Side-chain substitutions in a nanobody modelled against Zeta toxin

A protein surface built largely from β-strands poses a mixed chemical problem. Nonpolar side chains lie close to charged and polar ones, and a binder must cover the former without depriving the latter of water or hydrogen-bond partners. The target here was Zeta toxin from Bacteroidota, possibly a single domain of it, and the binder was a 114-residue nanobody. All structures came from computation, so every effect on binding is a prediction and none was measured.

Target sequence: MLVFWLNSEELAISRVETRVKEGGHHIPEDVIRRRYKSGLKNFFNLYLAKVDNWLFVNNSGDTYEIIAEGALKEETISNVEQWEDLKRNYYGN

Starting nanobody: QVQLVESGGGLVQAGGSLRLSCAASGSTISNHLVGWYRQAPGKQRELVAAINSNNNTLYADSVKGRFTLSRDNAKNTVYLQMNSLKPEDTAVYYCNVLAGRQYWGQGTQVTVSS

Modelled complex:
């Protein structure tokens, strides 16, 4: 499982707006915000425990940043601060 | 201790190809996330490509379709095949392994002339 994370809902909205200008489908802002939150909650509370291999990537800047990887029930964290913030906001809540 | 040695850099004309190698010792890299990063003078180090233990790959948008990551488990080595090279690909390329912590090689210079 490969997860591309944007570090704010506002950035997610901006990225969808760009895709619409490039010929993509319109998505209402409230739908984008709801999918953003539910996607992260589902990853941390449902998929993290069930998926054998996953890669969590920050896609907020001009380049990708690897935040964390899970393999065979082991986690390896590349960016501890961001990973702990994500868990605080979405895991177990 | 994980040690990483990059090789295969050099000077090449635009449109040319290079293959970078990252040979590892002290850990079996087939079990870990291995990445290639690059840093041009005066710029921040950026992720170029990564491969995990399941052979899932991630490429920076600027290199998609031109660069290919592969792994040779028998040699404990990861390769970056770089095709259709551009002057903006000029950088020091670093290998990285995420094995409990990040391990870095010393880097190999790639210079693409116009």
């Amino acid at each position: 499982m490969l997860v591309f994370w944007l570090n704010s809902e506002e950035l997610a909205i901006s990225r969808v707006e760009t895709r619409v200008k490039e010929g993509g489908h319109h998505i209402p802002e409230d739908v984008i915000r709801r999918r953003y939150k539910s996607g992260l909650k589902n990853f941390f509370n449902l998929y993290l425990a069930k998926v054998d291999n996953w890669l969590f990537v920050n896609n907020s800047g001009d380049t990708y940043e690897i935040i964390a990887e899970g393999a065979l029930k082991e986690e390896t964290i590349s960016n501890v601060e961001q990973w702990e913030d994500l868990k605080r906001n979405y895991y177990g809540n | 201790q994980v040690q990483l040695v990059e090789s295969g850099g050099g000077l090449v004309q635009a449109g040319g190809s290079l293959r970078l190698s990252c040979a590892a010792s002290g850990s079996t890299i087939s079990n870990h996330l291995v990445g290639w990063y690059r840093q041009a003078p005066g710029k921040q180090r950026e992720l170029v490509a990564a491969i995990n233990s399941n052979n899932n790959t991630l490429y920076a948008d600027s290199v998609k379709g031109r660069f290919t990551l592969s792994r040779d488990n028998a040699k404990n080595t990861v390769y970056l095949q770089m095709n259709s090279l551009k002057p903006e690909d000029t950088a020091v390329y670093y290998c990285n392994v995420l094995a409990g912590r990040q391990y870095w090689g010393q880097g190999t210079q790639v210079t693409v002339s116009s």

Residues were numbered sequentially along each chain, without an antibody numbering scheme. Every substitution was in the nanobody, and each candidate was compared with the reference, the best design up to that point. The first reference was the starting nanobody, which could not be placed on the target with confidence.

1. A50I, in CDR2, weakened predicted binding. Isoleucine added branched nonpolar bulk, but neither design had a reliable pose, so no contact could account for the difference.

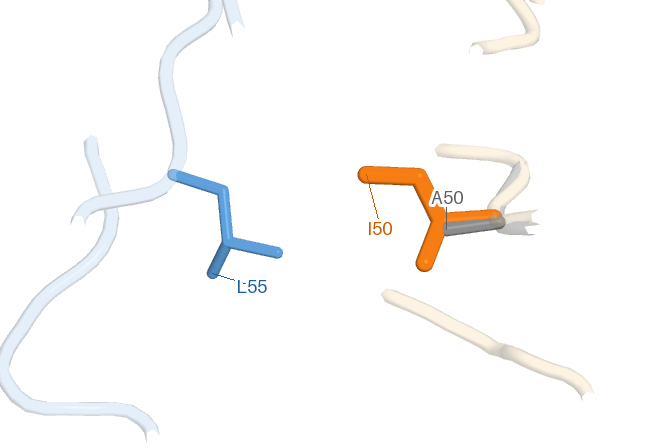
Substitution A50I near target L55, with the old side chain in gray, the new one in orange and target residues in blue. These views use one predicted model apiece and draw its polar contacts as dashes; some don't hold up in repeat predictions, and the text doesn't count them.

2. S53F, also in CDR2, was expected to reduce affinity. An aromatic ring replaced a small hydroxyl-bearing side chain. The placement remained uncertain, leaving the cause unresolved.

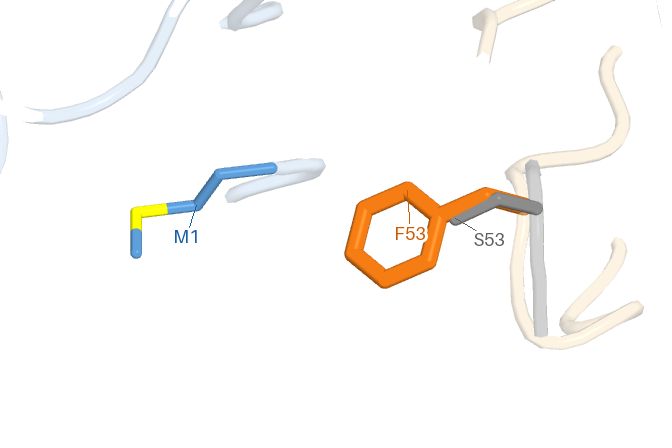
Substitution S53F near target M1.

3. H32R, Y59R and A99M, one in each CDR, together gave stronger predicted binding. A credible pose now emerged, in which binder R59 grazed target Y64 and binder M99 grazed target T76, while R32 had no consistent partner. These marginal contacts explained little, and the gain could not be assigned to one substitution. All three were carried into the new reference.

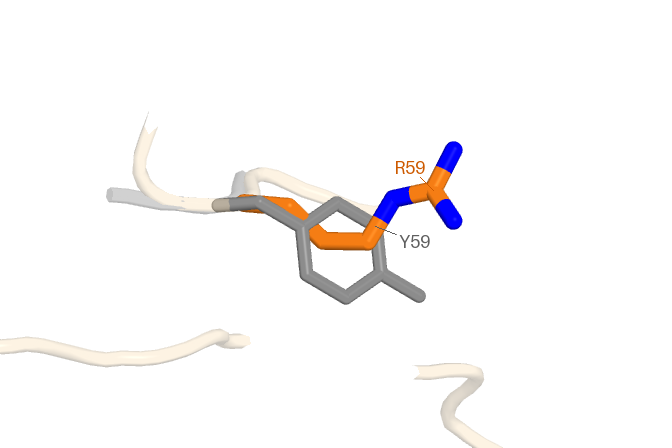
Substitution Y59R, with no target residue near enough to draw.

4. With N52L in CDR2, predicted binding was much weaker. The asparagine had only brushed target E69, yet with leucine the pose became unreliable. A polar amide may have suited this acidic neighbourhood better than a hydrocarbon, or may have helped shape the loop.

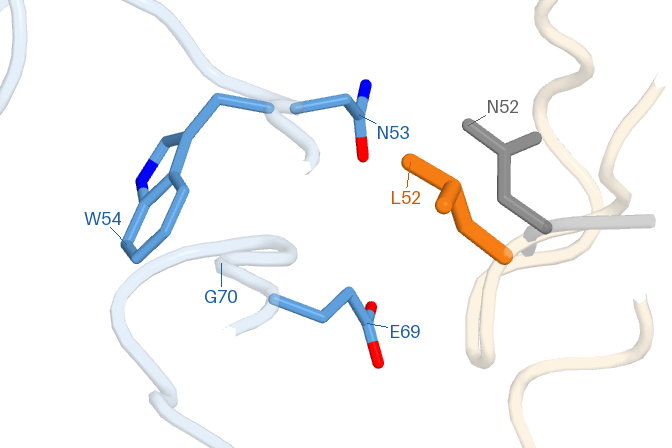
Substitution N52L beside target N53, W54, E69 and G70.

5. Q102Y, in CDR3, lowered the expected affinity. The glutamine had formed a hydrogen bond with target S78, and the candidate had no dependable placement. Tyrosine can also hydrogen-bond, but its rigid ring perhaps could not reproduce the geometry of the flexible amide.

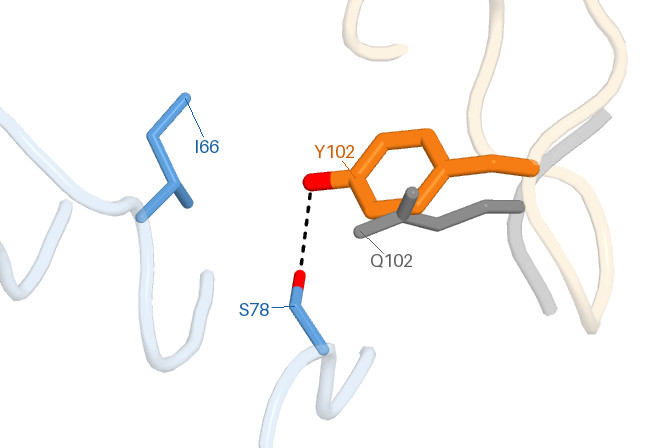
Substitution Q102Y with target I66 and S78.

6. Combining N52T and L58V in CDR2 with Q102L in CDR3 was expected to reduce affinity greatly. Binder L58 had rested against target F4, V57 and Y64, a nonpolar patch that the shorter valine might not reach. The amides that had approached target E69 and bonded to target S78 were also removed. No convincing pose remained, and the three effects could not be separated.

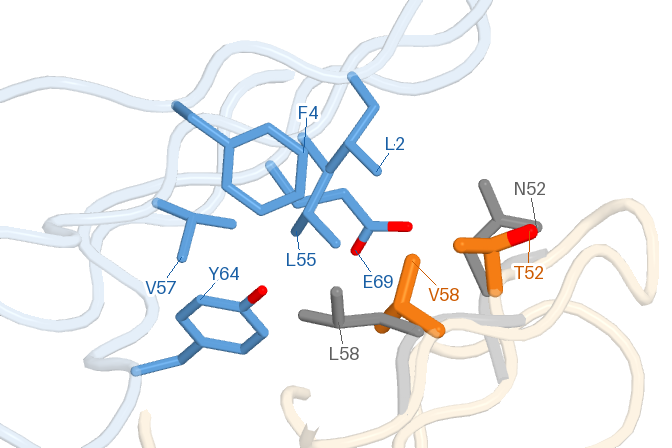
Substitutions L58V and N52T overlaid on the reference pose, with target F4, L55, V57, Y64 and E69.

7. L33E, in CDR1, made predicted binding far weaker. The leucine had packed against target L55, I66 and E69, whereas the glutamate candidate could not be placed reliably. A carboxylate here would probably lose water against two aliphatic side chains while being repelled by the target's own glutamate.

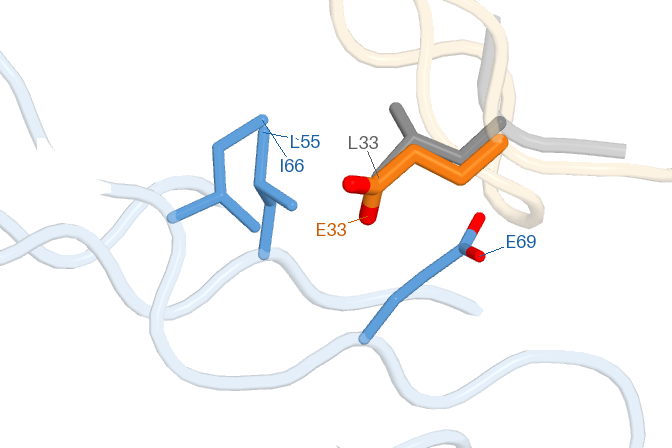
Substitution L33E overlaid on the reference pose, with target L55, I66 and E69.

8. N52L, this time with the reversions R59Y and M99A, gave weaker predicted binding. The original residues had lightly touched target E69, Y64 and T76, respectively, and without them the pose was uncertain. The decline was smaller than for N52L alone, a difference the contacts did not explain.

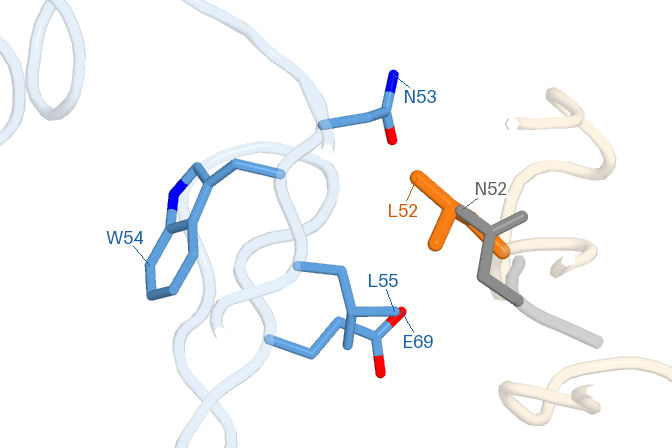
Substitution N52L among target N53, W54, L55 and E69.

9. R59Y on its own, in CDR2, was expected to reduce affinity. The model no longer settled on a pose, which suggested that R59 had contributed to the gain in candidate 3. Its glancing contact with target Y64 seemed too slight to be the reason, though its positive charge may have complemented the acidic residues of the target.

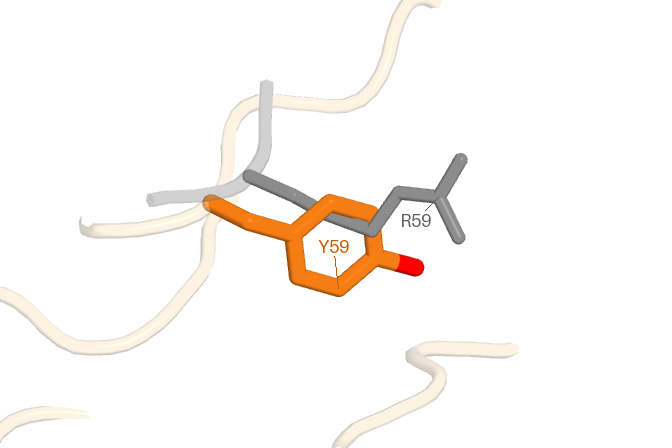
Substitution R59Y, with no target residue within drawing range.

10. N56Q, in CDR2, was expected to enhance affinity. The asparagine had made no persistent target contact, whereas glutamine just reached target M1. An extra methylene extended the same neutral amide, possibly enough to help, although so faint a contact was a weak explanation. Q56 was carried into the new reference.

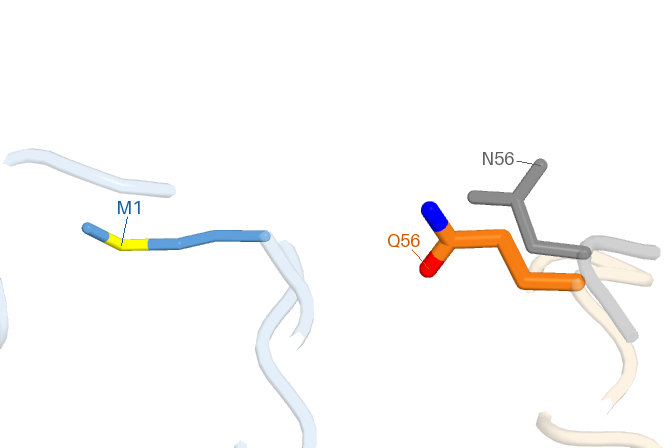
Substitution N56Q beside target M1.

11. For N52F, N54K and R59Y, all in CDR2, predicted binding fell sharply. Binder N54 had packed against target N53, while binder N52 and R59 had skimmed target E69 and Y64. The candidate lacked a trustworthy pose. Two compact amides had given way to larger side chains, but R59Y was already unfavourable alone, so the share due to each was unknown.

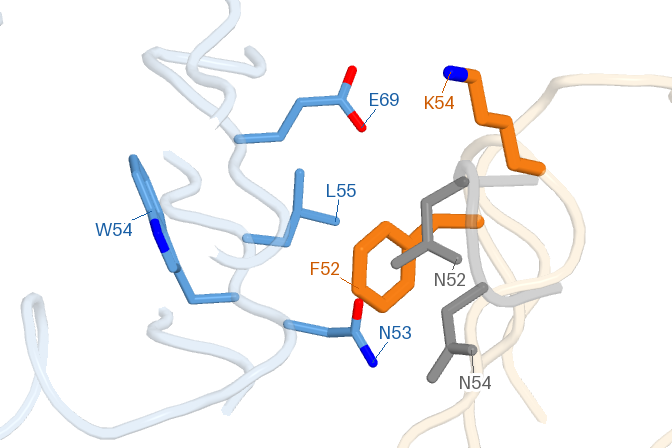
Substitutions N52F and N54K with target N53, W54, L55 and E69.

12. T28D, in CDR1, left predicted binding essentially unchanged. Neither residue held a contact with the target, so the added charge presumably stayed in solvent. The reference kept T28.

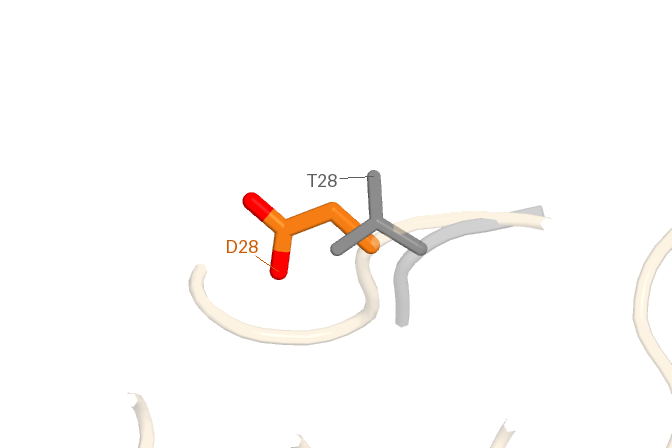
Substitution T28D, with no target residue close enough to show.

13. R32L, Q56R and L98A, spread across the three CDRs, greatly lowered the expected affinity. In the reference, binder R32 had grazed target E74, Q56 had grazed target M1, and L98 had packed against target T76 and S78. The candidate had no reliable pose. Losing a positive charge near a glutamate and truncating a packing side chain were both plausible causes, but neither was isolated from the other or from Q56R.

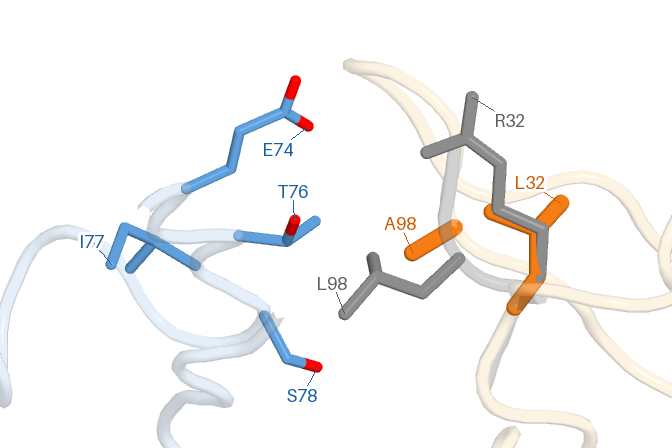
Substitutions L98A and R32L overlaid on the reference pose, with target E74, T76, I77 and S78.

14. L33F, in CDR1, made predicted binding far stronger. Like leucine, phenylalanine packed against target L55 and I66, and its broader ring probably covered them more fully. The surrounding interface also shifted. Binder R32 gained packing against target L72, binder L98 gained target E69 while losing S78, and the backbone of binder G100 formed a hydrogen bond with target T76. Binder S53 gave up its side-chain and backbone hydrogen bonds to target E69. The benefit may therefore have come partly from a reseating of the loops. F33 was carried into the new reference.

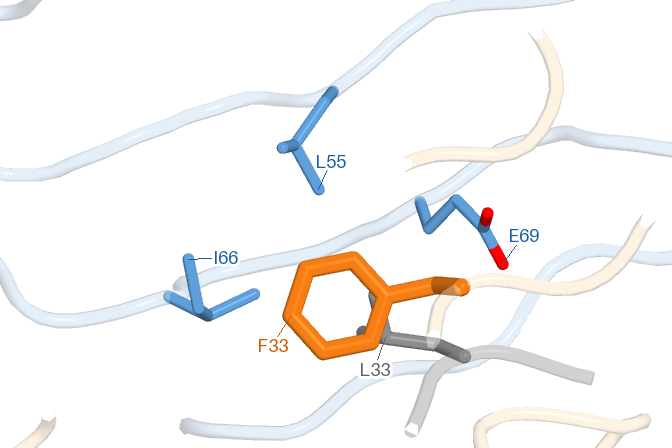
Substitution L33F with target L55, I66 and E69.

15. After R32G in CDR1, the expected affinity dropped steeply. The arginine had by now been packing against target L72 and forming a salt bridge with target E74, and with glycine the pose was no longer dependable. Removing the side chain eliminated both the aliphatic stem and the charge, and may also have loosened the loop next to F33.

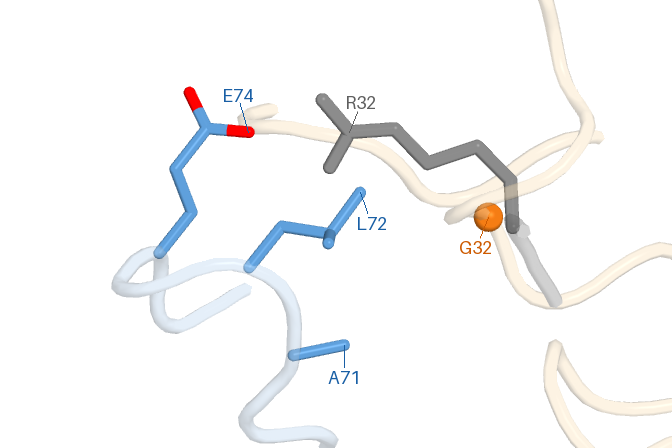
Substitution R32G overlaid on the reference pose, with target A71, L72 and E74.

16. M99A, in CDR3, had no appreciable effect on predicted binding. Methionine and alanine both made only marginal contact with target E74 and T76, and binder Q102 gained a hydrogen bond to the backbone of target S78 without an overall benefit. The long side chain thus appeared dispensable in this background, though the reference kept M99.

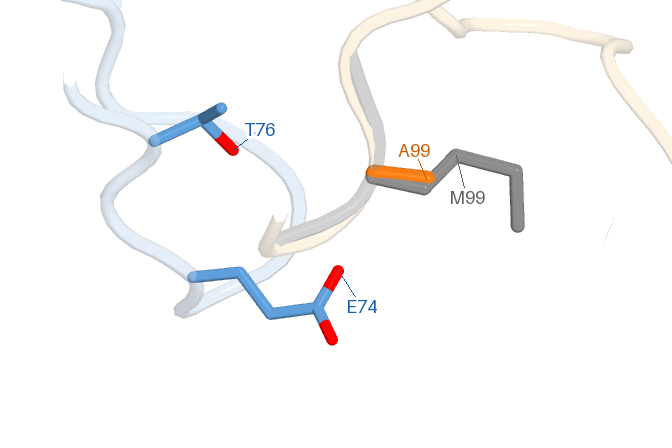
Substitution M99A near target E74 and T76.

17. L58F, in CDR2, was expected to reduce affinity substantially. The leucine had packed against target F4 and Y64, and the phenylalanine candidate could not be confidently positioned. The enlargement that had suited position 33 probably crowded this aromatic patch.

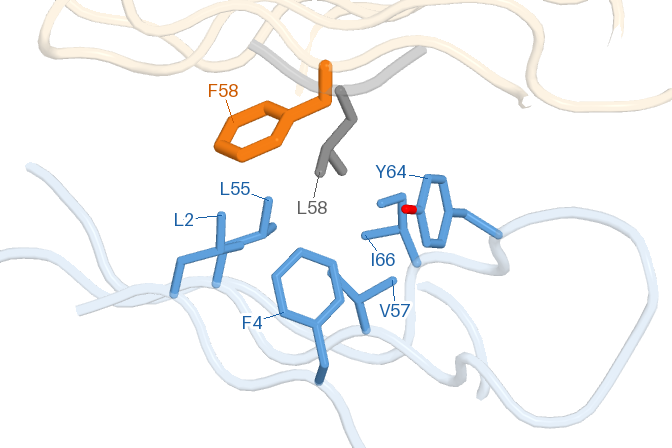
Substitution L58F overlaid on the reference pose, with target L2, F4, L55, V57, Y64 and I66.

The best design overall was candidate 14, which carried H32R, L33F, N56Q, Y59R and A99M. Its predicted binding was far stronger than that of the starting nanobody, and its interface was modelled with confidence.

Final nanobody: QVQLVESGGGLVQAGGSLRLSCAASGSTISNRFVGWYRQAPGKQRELVAAINSNNQTLRADSVKGRFTLSRDNAKNTVYLQMNSLKPEDTAVYYCNVLMGRQYWGQGTQVTVSS

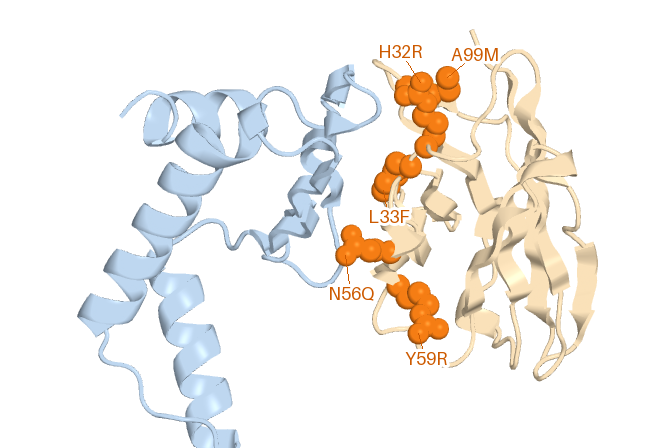
The whole final complex, with the target in pale blue, the binder in pale orange and side chains that differ from the start as orange spheres.

The predictions favoured a binder with a well-fitted nonpolar centre: an aromatic ring at position 33 over target L55 and I66, and leucine at 58 against target F4 and Y64. At the edge, they favoured arginine at 32, which both packed on target L72 and paired with E74. Arginine at 59 and glutamine at 56 were also preferred, for less evident reasons.

Several supporting contacts completed the modelled interface. In CDR3, L98 packed on target E69 and T76, the G100 backbone bonded to target T76, and Q102 lay against target S78. Binder S53 and N54 engaged target N53, binder N31 met target L72, and framework residues E46 and L47 rested on target T63 and I66, respectively.

The models argued against a negative charge at 33, removal of the side chain at 32, leucine in place of N52, and aromatic rings at 58, 59 or 102. Positions 28 and 99 tolerated the substitutions tested singly. Added bulk was favoured only where the target appeared to have room for it.